# Interface edits in a minibinder against a ribonuclease P protein

The starting design was a 64-residue minibinder that laid two helices and a strand against the ribonuclease P protein component from Blastocatellia. All structures and outcomes here were computed rather than measured, and real binding may differ.

Target sequence: MRKPGEFRRAYNEGKRIRGRFMTAFIVPSETSFHRVGVTASRKAIGNSVRRNRAKRLLRETFRLSRREIEKLSQNYDWALNARKAILKSTFDDLRSEFLDIVEQTAKRELNKDER

Starting binder: EEEEEEELEEELREAIEEFFELIERYMEEGPEYEDEGIYYYDFDDEDIQPILERIEELEELEEQ

The predicted pose of the binder on its target:
């Protein structure tokens, strides 16, 4: 029952992409830059030491992918939530997964622009 | 069965919407730091836990 032109910013503009090591929550930003926060739950990751390590891995992955992120036609607000497997990941795997997420985001931009 | 799947999808949608709203409120409070044109935010670890765990729980049910 969606009406033409009806938009809910949080849902209609936001996307969730689940990977092996992280889930990305992505919404177009109202700012002139990308904004990112990283999260890790107690249930999936454990104590604060592990959660801080997981969050640092996510931040580093995001930072080192800046060149690819800047190729997107829009700026986004990103939330990256660590999944349990991240604790045994290699950085190459994390980077590859995140670049896949960026590519999926870019494909969604192309679909919207075709309007 | 179809009603259970529709209910699960709706619950996940609602949880994700709540999560986005919480993220946006944190981002209005200003970044923790900036590095090379990207703004990094610290979400309150305790505040975010319930919605994170709810989403993860729903995702696990979806996979079953």
């Amino acid at each position: 029952m969606r009406k033409p032109g009806e938009f809910r910013r949080a849902y209609n503009e936001g996307k969730r992409i689940r990977g092996r090591f992280m889930t990305a929550f992505i919404v177009p930003s109202e700012t002139s830059f990308h904004r990112v926060g990283v999260t890790a739950s107690r249930k999936a990751i454990g104590n604060s030491v592990r959660r801080n390590r997981a969050k640092r891995l996510l931040r580093e992955t995001f930072r080192l992918s800046r060149r690819e992120i800047e190729k997107l036609s829009q700026n986004y607000d990103w939330a990256l939530n660590a999944r349990k497997a991240i604790l045994k990941s290699t950085f190459d795997d994390l980077r590859s997964e995140f670049l896949d997420i960026v590519e999926q985001t870019a494909k969604r931009e192309l679909n919207k622009d075709e309007r | 069965e179809e009603e259970e799947e529709e209910e699960l999808e709706e619950e996940l949608r609602e949880a994700i919407e709540e999560f986005f709203e919480l993220i946006e409120r944190y981002m209005e409070e200003g970044p923790e730091y900036e590095d090379e044109g990207i703004y990094y935010y610290d979400f309150d670890d305790e505040d975010i836990q319930p919605i994170l765990e709810r989403i993860e729980e729903l995702e696990e049910l979806e996979e079953q």

In the binder's first helix, I16, F19 and F20 gathered around target F25. Its second strand paired with the backbone of target H34 and V36, and its second helix ran from target S41 and N81 to target R16 and R18. Below, residues belong to the binder unless marked as the target's, and the reference is the best design at that point.

## 1. F19I+Y33M+I55V+E56D

With F19I+Y33M+I55V+E56D, predicted binding went down. In the second helix, the shorter D56 lost the hydrogen bonds to target S41 and N81, and V55 no longer rested on target F25. I19 kept target F25 but lost target A79. Reduced reach was a plausible cause, though no edit was isolated.

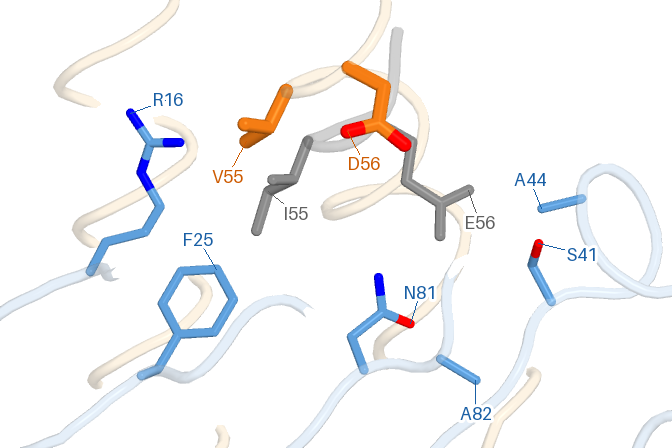
E56D and I55V near target F25, S41 and N81, with old side chains gray, new ones orange and target residues blue. Only one of the repeated predictions is pictured each time, with dashes for its possible hydrogen bonds; a bond that most other predictions lack is treated as absent in the text.

## 2. F19A+I23M+E59R+E60R

F19A+I23M+E59R+E60R sharply lowered predicted affinity. E59 had formed salt bridges with target R16 and R18, whereas R59 put a positive charge beside target R16. A19 gave up the ring's contacts with target F25 and A79, although M23 reached the latter. Repulsion and lost packing probably both contributed.

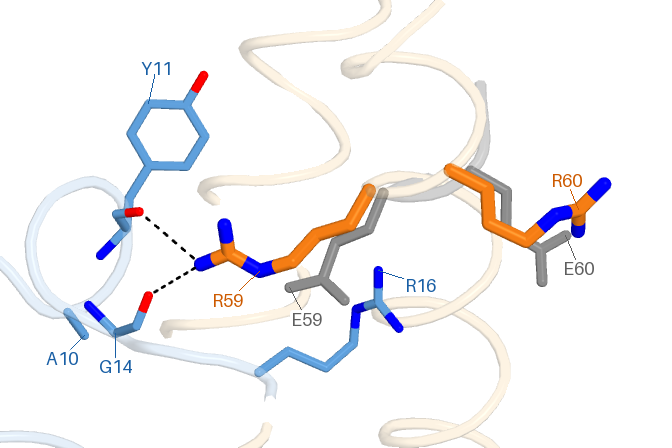
E59R and E60R with target Y11 and R16, the old binder overlaid on the new pose.

## 3. E36G+Y39R+F43L+Q49M

With E36G+Y39R+F43L+Q49M present, the binder's modelled hold tightened, and this variant became the reference. Loop residue L43 kept target G37 and T39 and added target A79, while both L43 and Y41 gained backbone hydrogen bonds to target V38. R39 added packing against target R35. Longer strand pairing may have outweighed losing E36's salt bridge to target R66 and Q49's hydrogen bonds, but no edit could be credited alone.

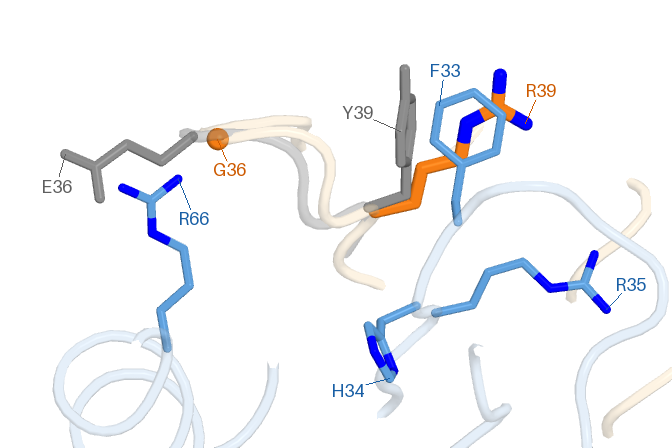
Y39R and E36G beside target F33, H34, R35 and R66.

## 4. E24D+R39Y+Y40F+D42E

For predicted binding, E24D+R39Y+Y40F+D42E was detrimental. Along the second strand, E42 lost the salt bridge to target K55 and Y39 lost contact with target R35. D24 exchanged a hydrogen bond to target Y11 for a salt bridge to target R35, close to the acidic target D77. F40's added contacts with target F62 and R63 apparently did not compensate.

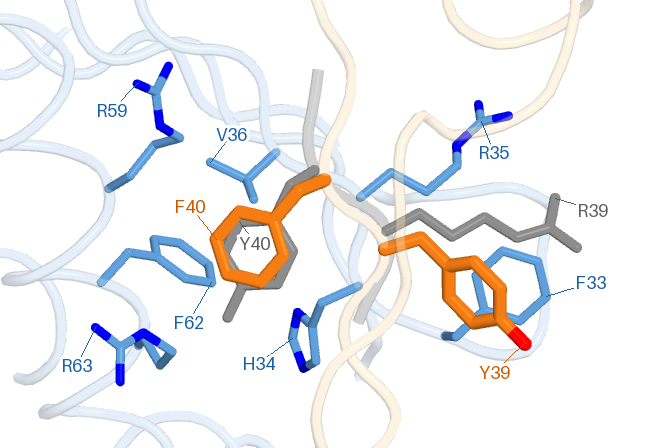
R39Y and Y40F among target F33, R35, V36 and F62.

## 5. I38Y+D44E+E53H+E56T

I38Y+D44E+E53H+E56T rendered the binder far less sticky in the prediction. T56 lost the hydrogen bonds to target S41 and N81, E44 lost the salt bridges to target R51 and K55, and H53 only grazed target S41 and K43. Y38 kept isoleucine's partners, so the polar losses seemed the likelier cause.

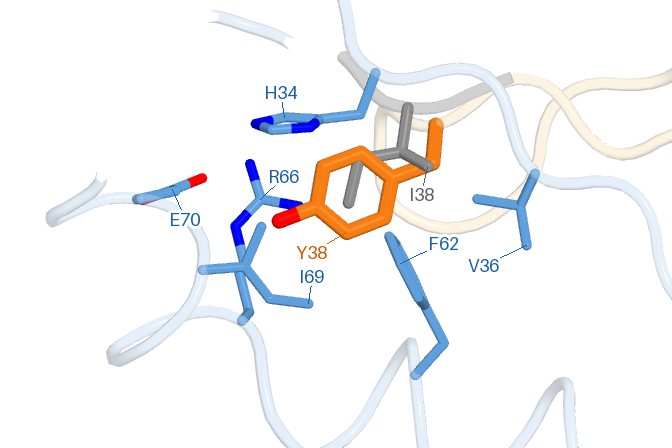
I38Y against target H34, F62 and R66.

## 6. L43F+L52Y

Within the binder, L43F+L52Y greatly decreased computed affinity. F43 kept leucine's packing partners, but positions 41 and 43 lost their backbone bonds to target V38. Y52 traded target T39 for target T23 and F25, hydrogen bonding to the threonine. The bulkier rings may have disturbed the strand pairing.

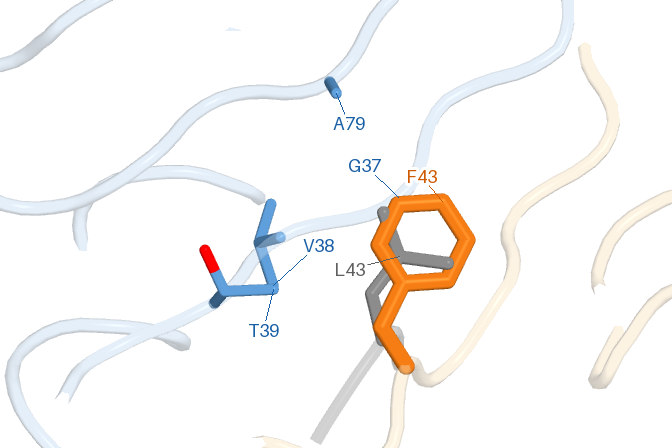
L43F beside target G37, V38, T39 and A79.

## 7. L52F+E62D

With L52F+E62D, predicted binding fell steeply. In the second helix, F52 retained target T39 and N81 and added target F25, while D62 lost only a faint contact with target R16. The contacts did not explain the drop, though a ring may fit poorly at position 52.

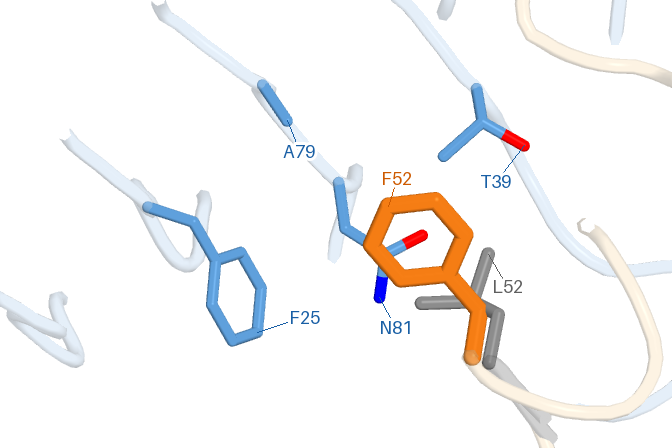
L52F among target F25, T39, A79 and N81.

## 8. I55T+E56A

I55T+E56A lowered modelled affinity by a wide margin. Alanine could not replace E56's hydrogen bonds to target S41 and N81, and the smaller, more polar T55 only brushed target F25, where isoleucine had packed. Either loss could have loosened the second helix.

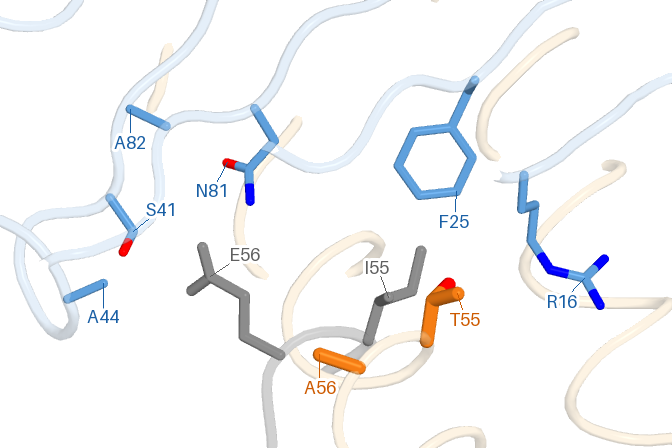
E56A and I55T near target F25, S41 and N81.

## 9. E17S+E21R+Y41H+E53A

With E17S+E21R+Y41H+E53A present, the predicted hold loosened. H41 preserved the strand's backbone bonds but lost tyrosine's packing against target R35 and V36, and A53 let go of target S41 and K43. R21 gained contact with target Y11. The result suggested that side-chain packing mattered alongside backbone pairing.

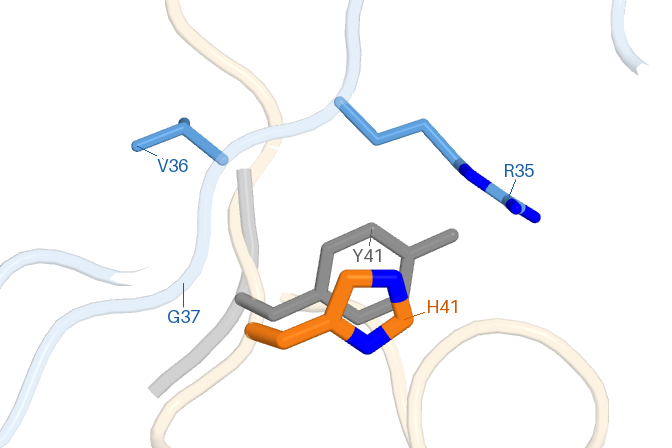
Y41H beside target R35, V36 and G37.

## 10. E28D+E63D

For predicted binding, E28D+E63D was beneficial, and both edits were carried forward. In the first helix, D28 formed a salt bridge with target R35, which glutamate had scarcely contacted. D63 maintained the bridge to target R18, and M49 gained target T39. The new charge pair was a plausible, unisolated cause.

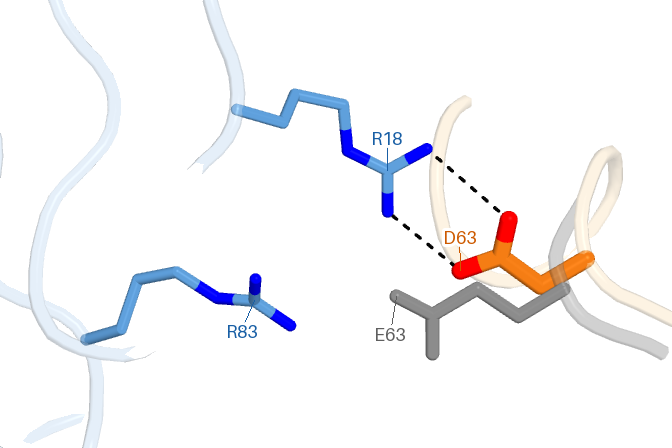
E63D near target R18 and R83.

## 11. L43S+M49L+E62Q+D63E

L43S+M49L+E62Q+D63E left the modelled binder much less sticky. The small, polar S43 lost leucine's packing against target G37, T39 and A79 and its backbone bond to target V38. L49 also lost target T39. Since E63 still paired with target R18, the damage probably centred on the loop.

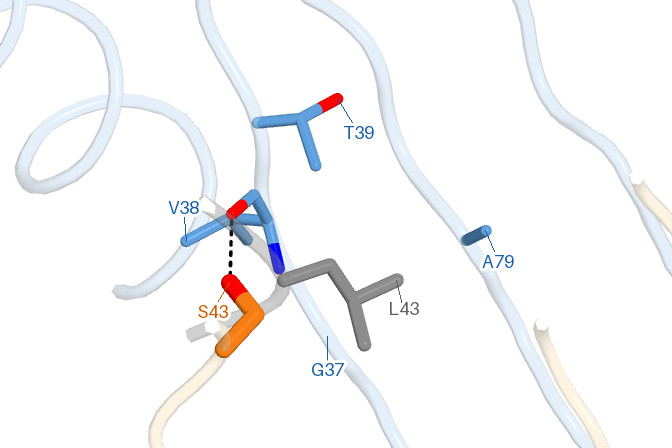
L43S beside target G37, V38, T39 and A79.

## 12. F19K+F20I+G37D+E57Q

The F19K+F20I+G37D+E57Q change strongly decreased predicted affinity. F20 had spanned target G14, F25, I26 and V27, whereas I20 met only target K15 and V27. K19 lost target A79, and loop residue D37 approached the like-charged target E70. A thinner hydrophobic cluster and added repulsion were both likely costs.

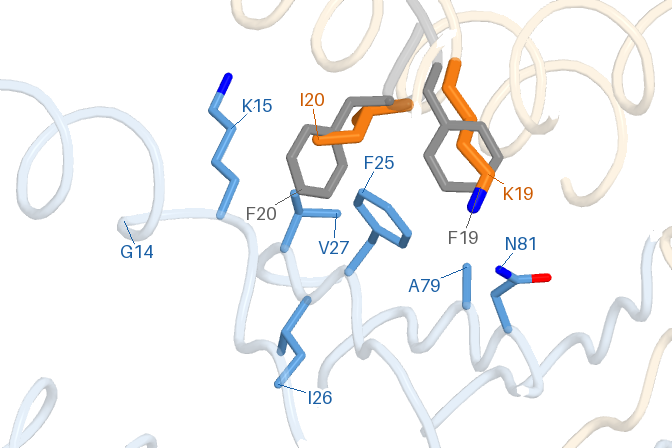
F20I and F19K around target F25, V27 and A79.

## 13. Y40L+L43I+M49I+E60A

With Y40L+L43I+M49I+E60A, computed binding went down. I43 kept the backbone bond to target V38 but lost target A79, I49 withdrew from target T39 and S41, and A60 lost a salt bridge to target K43. L40 still contacted target V36. Isoleucine, which branches near the backbone, may have fitted less well around target T39.

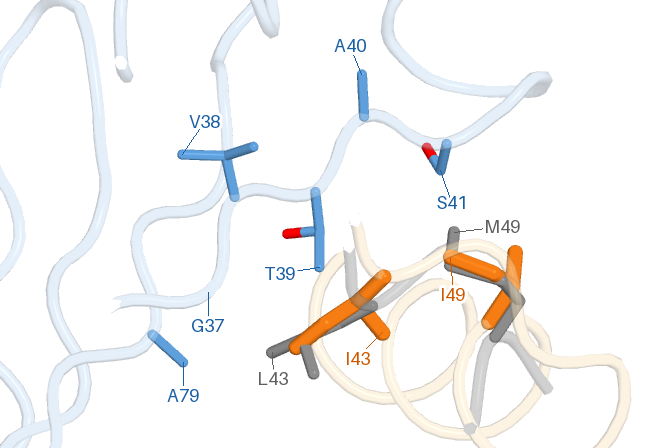
L43I and M49I near target T39, S41 and A79.

## 14. I16Q+D28W

I16Q+D28W lowered the binder's expected affinity. Q16 hydrogen bonded to target R16 but gave up isoleucine's contact with target F25. W28 lost the salt bridge to target R35 and found no lasting partner. The new hydrogen bond apparently could not offset these first-helix losses.

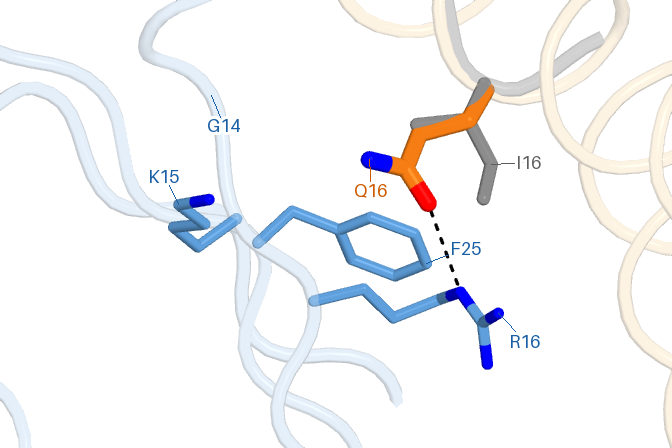
I16Q beside target R16 and F25.

## 15. E1N+I23V+R25E+Y41F

Once E1N+I23V+R25E+Y41F was present, the predicted hold tightened, making this variant the reference. F41 kept tyrosine's packing against target R35 and V36 and its backbone bonds, while N1, V23 and E25 had no persistent target partners. The contacts left the gain unexplained.

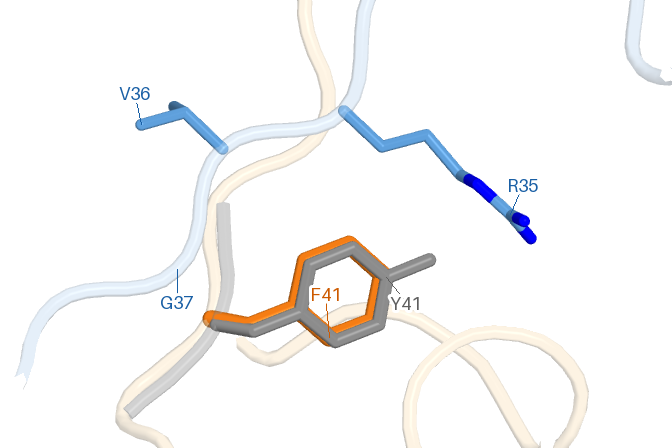
Y41F beside target R35, V36 and G37.

## 16. L12K+E21S+D44Y+E56H

For modelled binding, L12K+E21S+D44Y+E56H was highly detrimental. H56 kept the hydrogen bond to target N81 but not to target S41, and S21 lost a salt bridge to target R2. Positions 12 and 44 had made only marginal contacts. Removing acidic groups opposite a basic surface probably added to the cost.

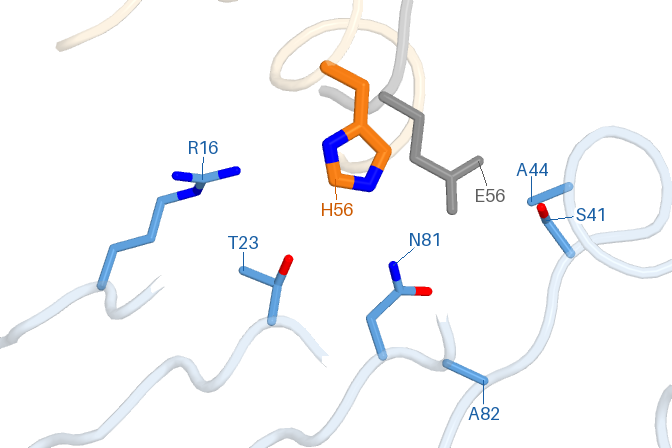
E56H near target S41 and N81.

## 17. E17R+E24Q

E17R+E24Q made the binder about as sticky as before in the prediction, and the reference was retained. R17 kept contact with target Y11 and added a hydrogen bond to it. Q24 removed a like-charge approach to target E30 and hydrogen bonded to target R8 and D77. Such bonds may yield little because they compete with water.

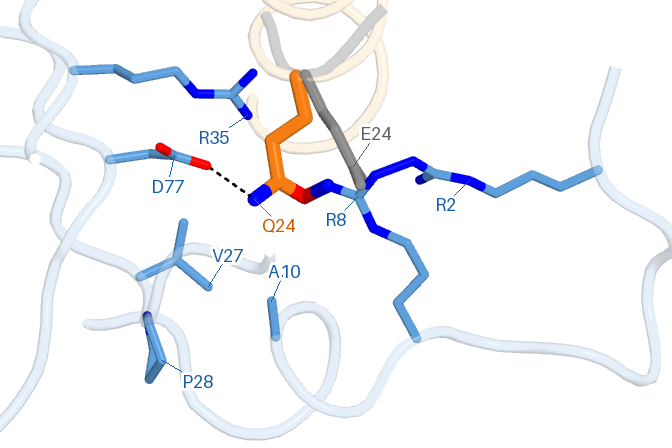
E24Q among target R8, R35 and D77.

## 18. E17K+G30N+D35E+F41Y

The E17K+G30N+D35E+F41Y change left predicted affinity essentially unaltered and was not carried forward. Y41 kept the backbone pairing but lost packing against target V36, and K17 lost target Y11. E35 gained a salt bridge to target R63, while N30 stayed off the interface. Gains and losses may have cancelled.

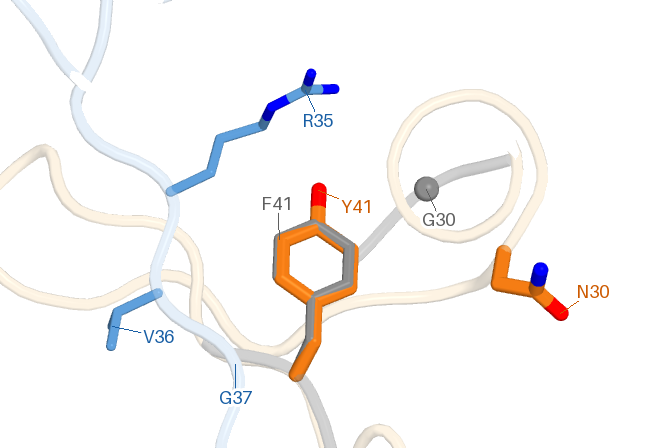
F41Y and G30N with target R35, V36 and G37.

## The final design and what the target wants

Variant 15 was the best overall, with a confidently modelled interface and far better predicted binding than the start. It combined E36G+Y39R+F43L+Q49M, E28D+E63D and E1N+I23V+R25E+Y41F.

Final binder: NEEEEEELEEELREAIEEFFELVEEYMDEGPEYEDGGIRYFDLDDEDIMPILERIEELEELEDQ

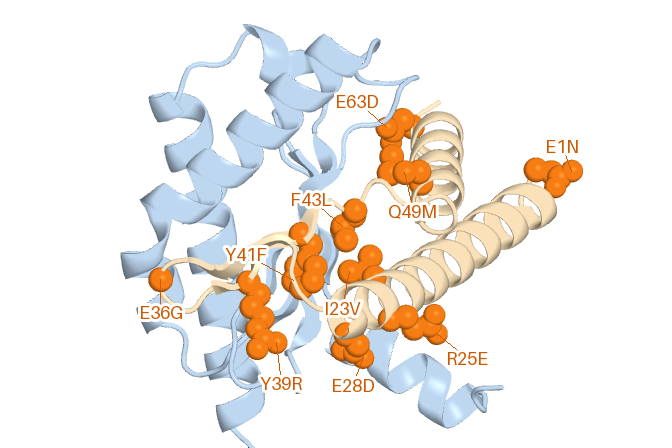
The final complex, with the target pale blue, the binder pale orange and side chains that differ from the start as orange spheres.

Because edits came in groups, preferences at single positions remained inferences. The predictions favored backbone pairing from binder positions 39, 41 and 43 to target H34, V36 and V38, with phenylalanine or tyrosine at 41 and leucine at 43. They favored hydrophobic I16, F19, F20 and I55 around target F25, and M49 and L52 against target T39. Around this core, they favored glutamate at 56 to reach target S41 and N81, and acidic residues facing basic ones: E21 at target R2, D28 at target R35, D42 at target K55, and E59 and D63 at target R18.

The predictions disfavored variants with aromatic rings at 52, smaller or polar residues around target F25, serine at 43, a positive charge at 59, or any tested replacement of E56.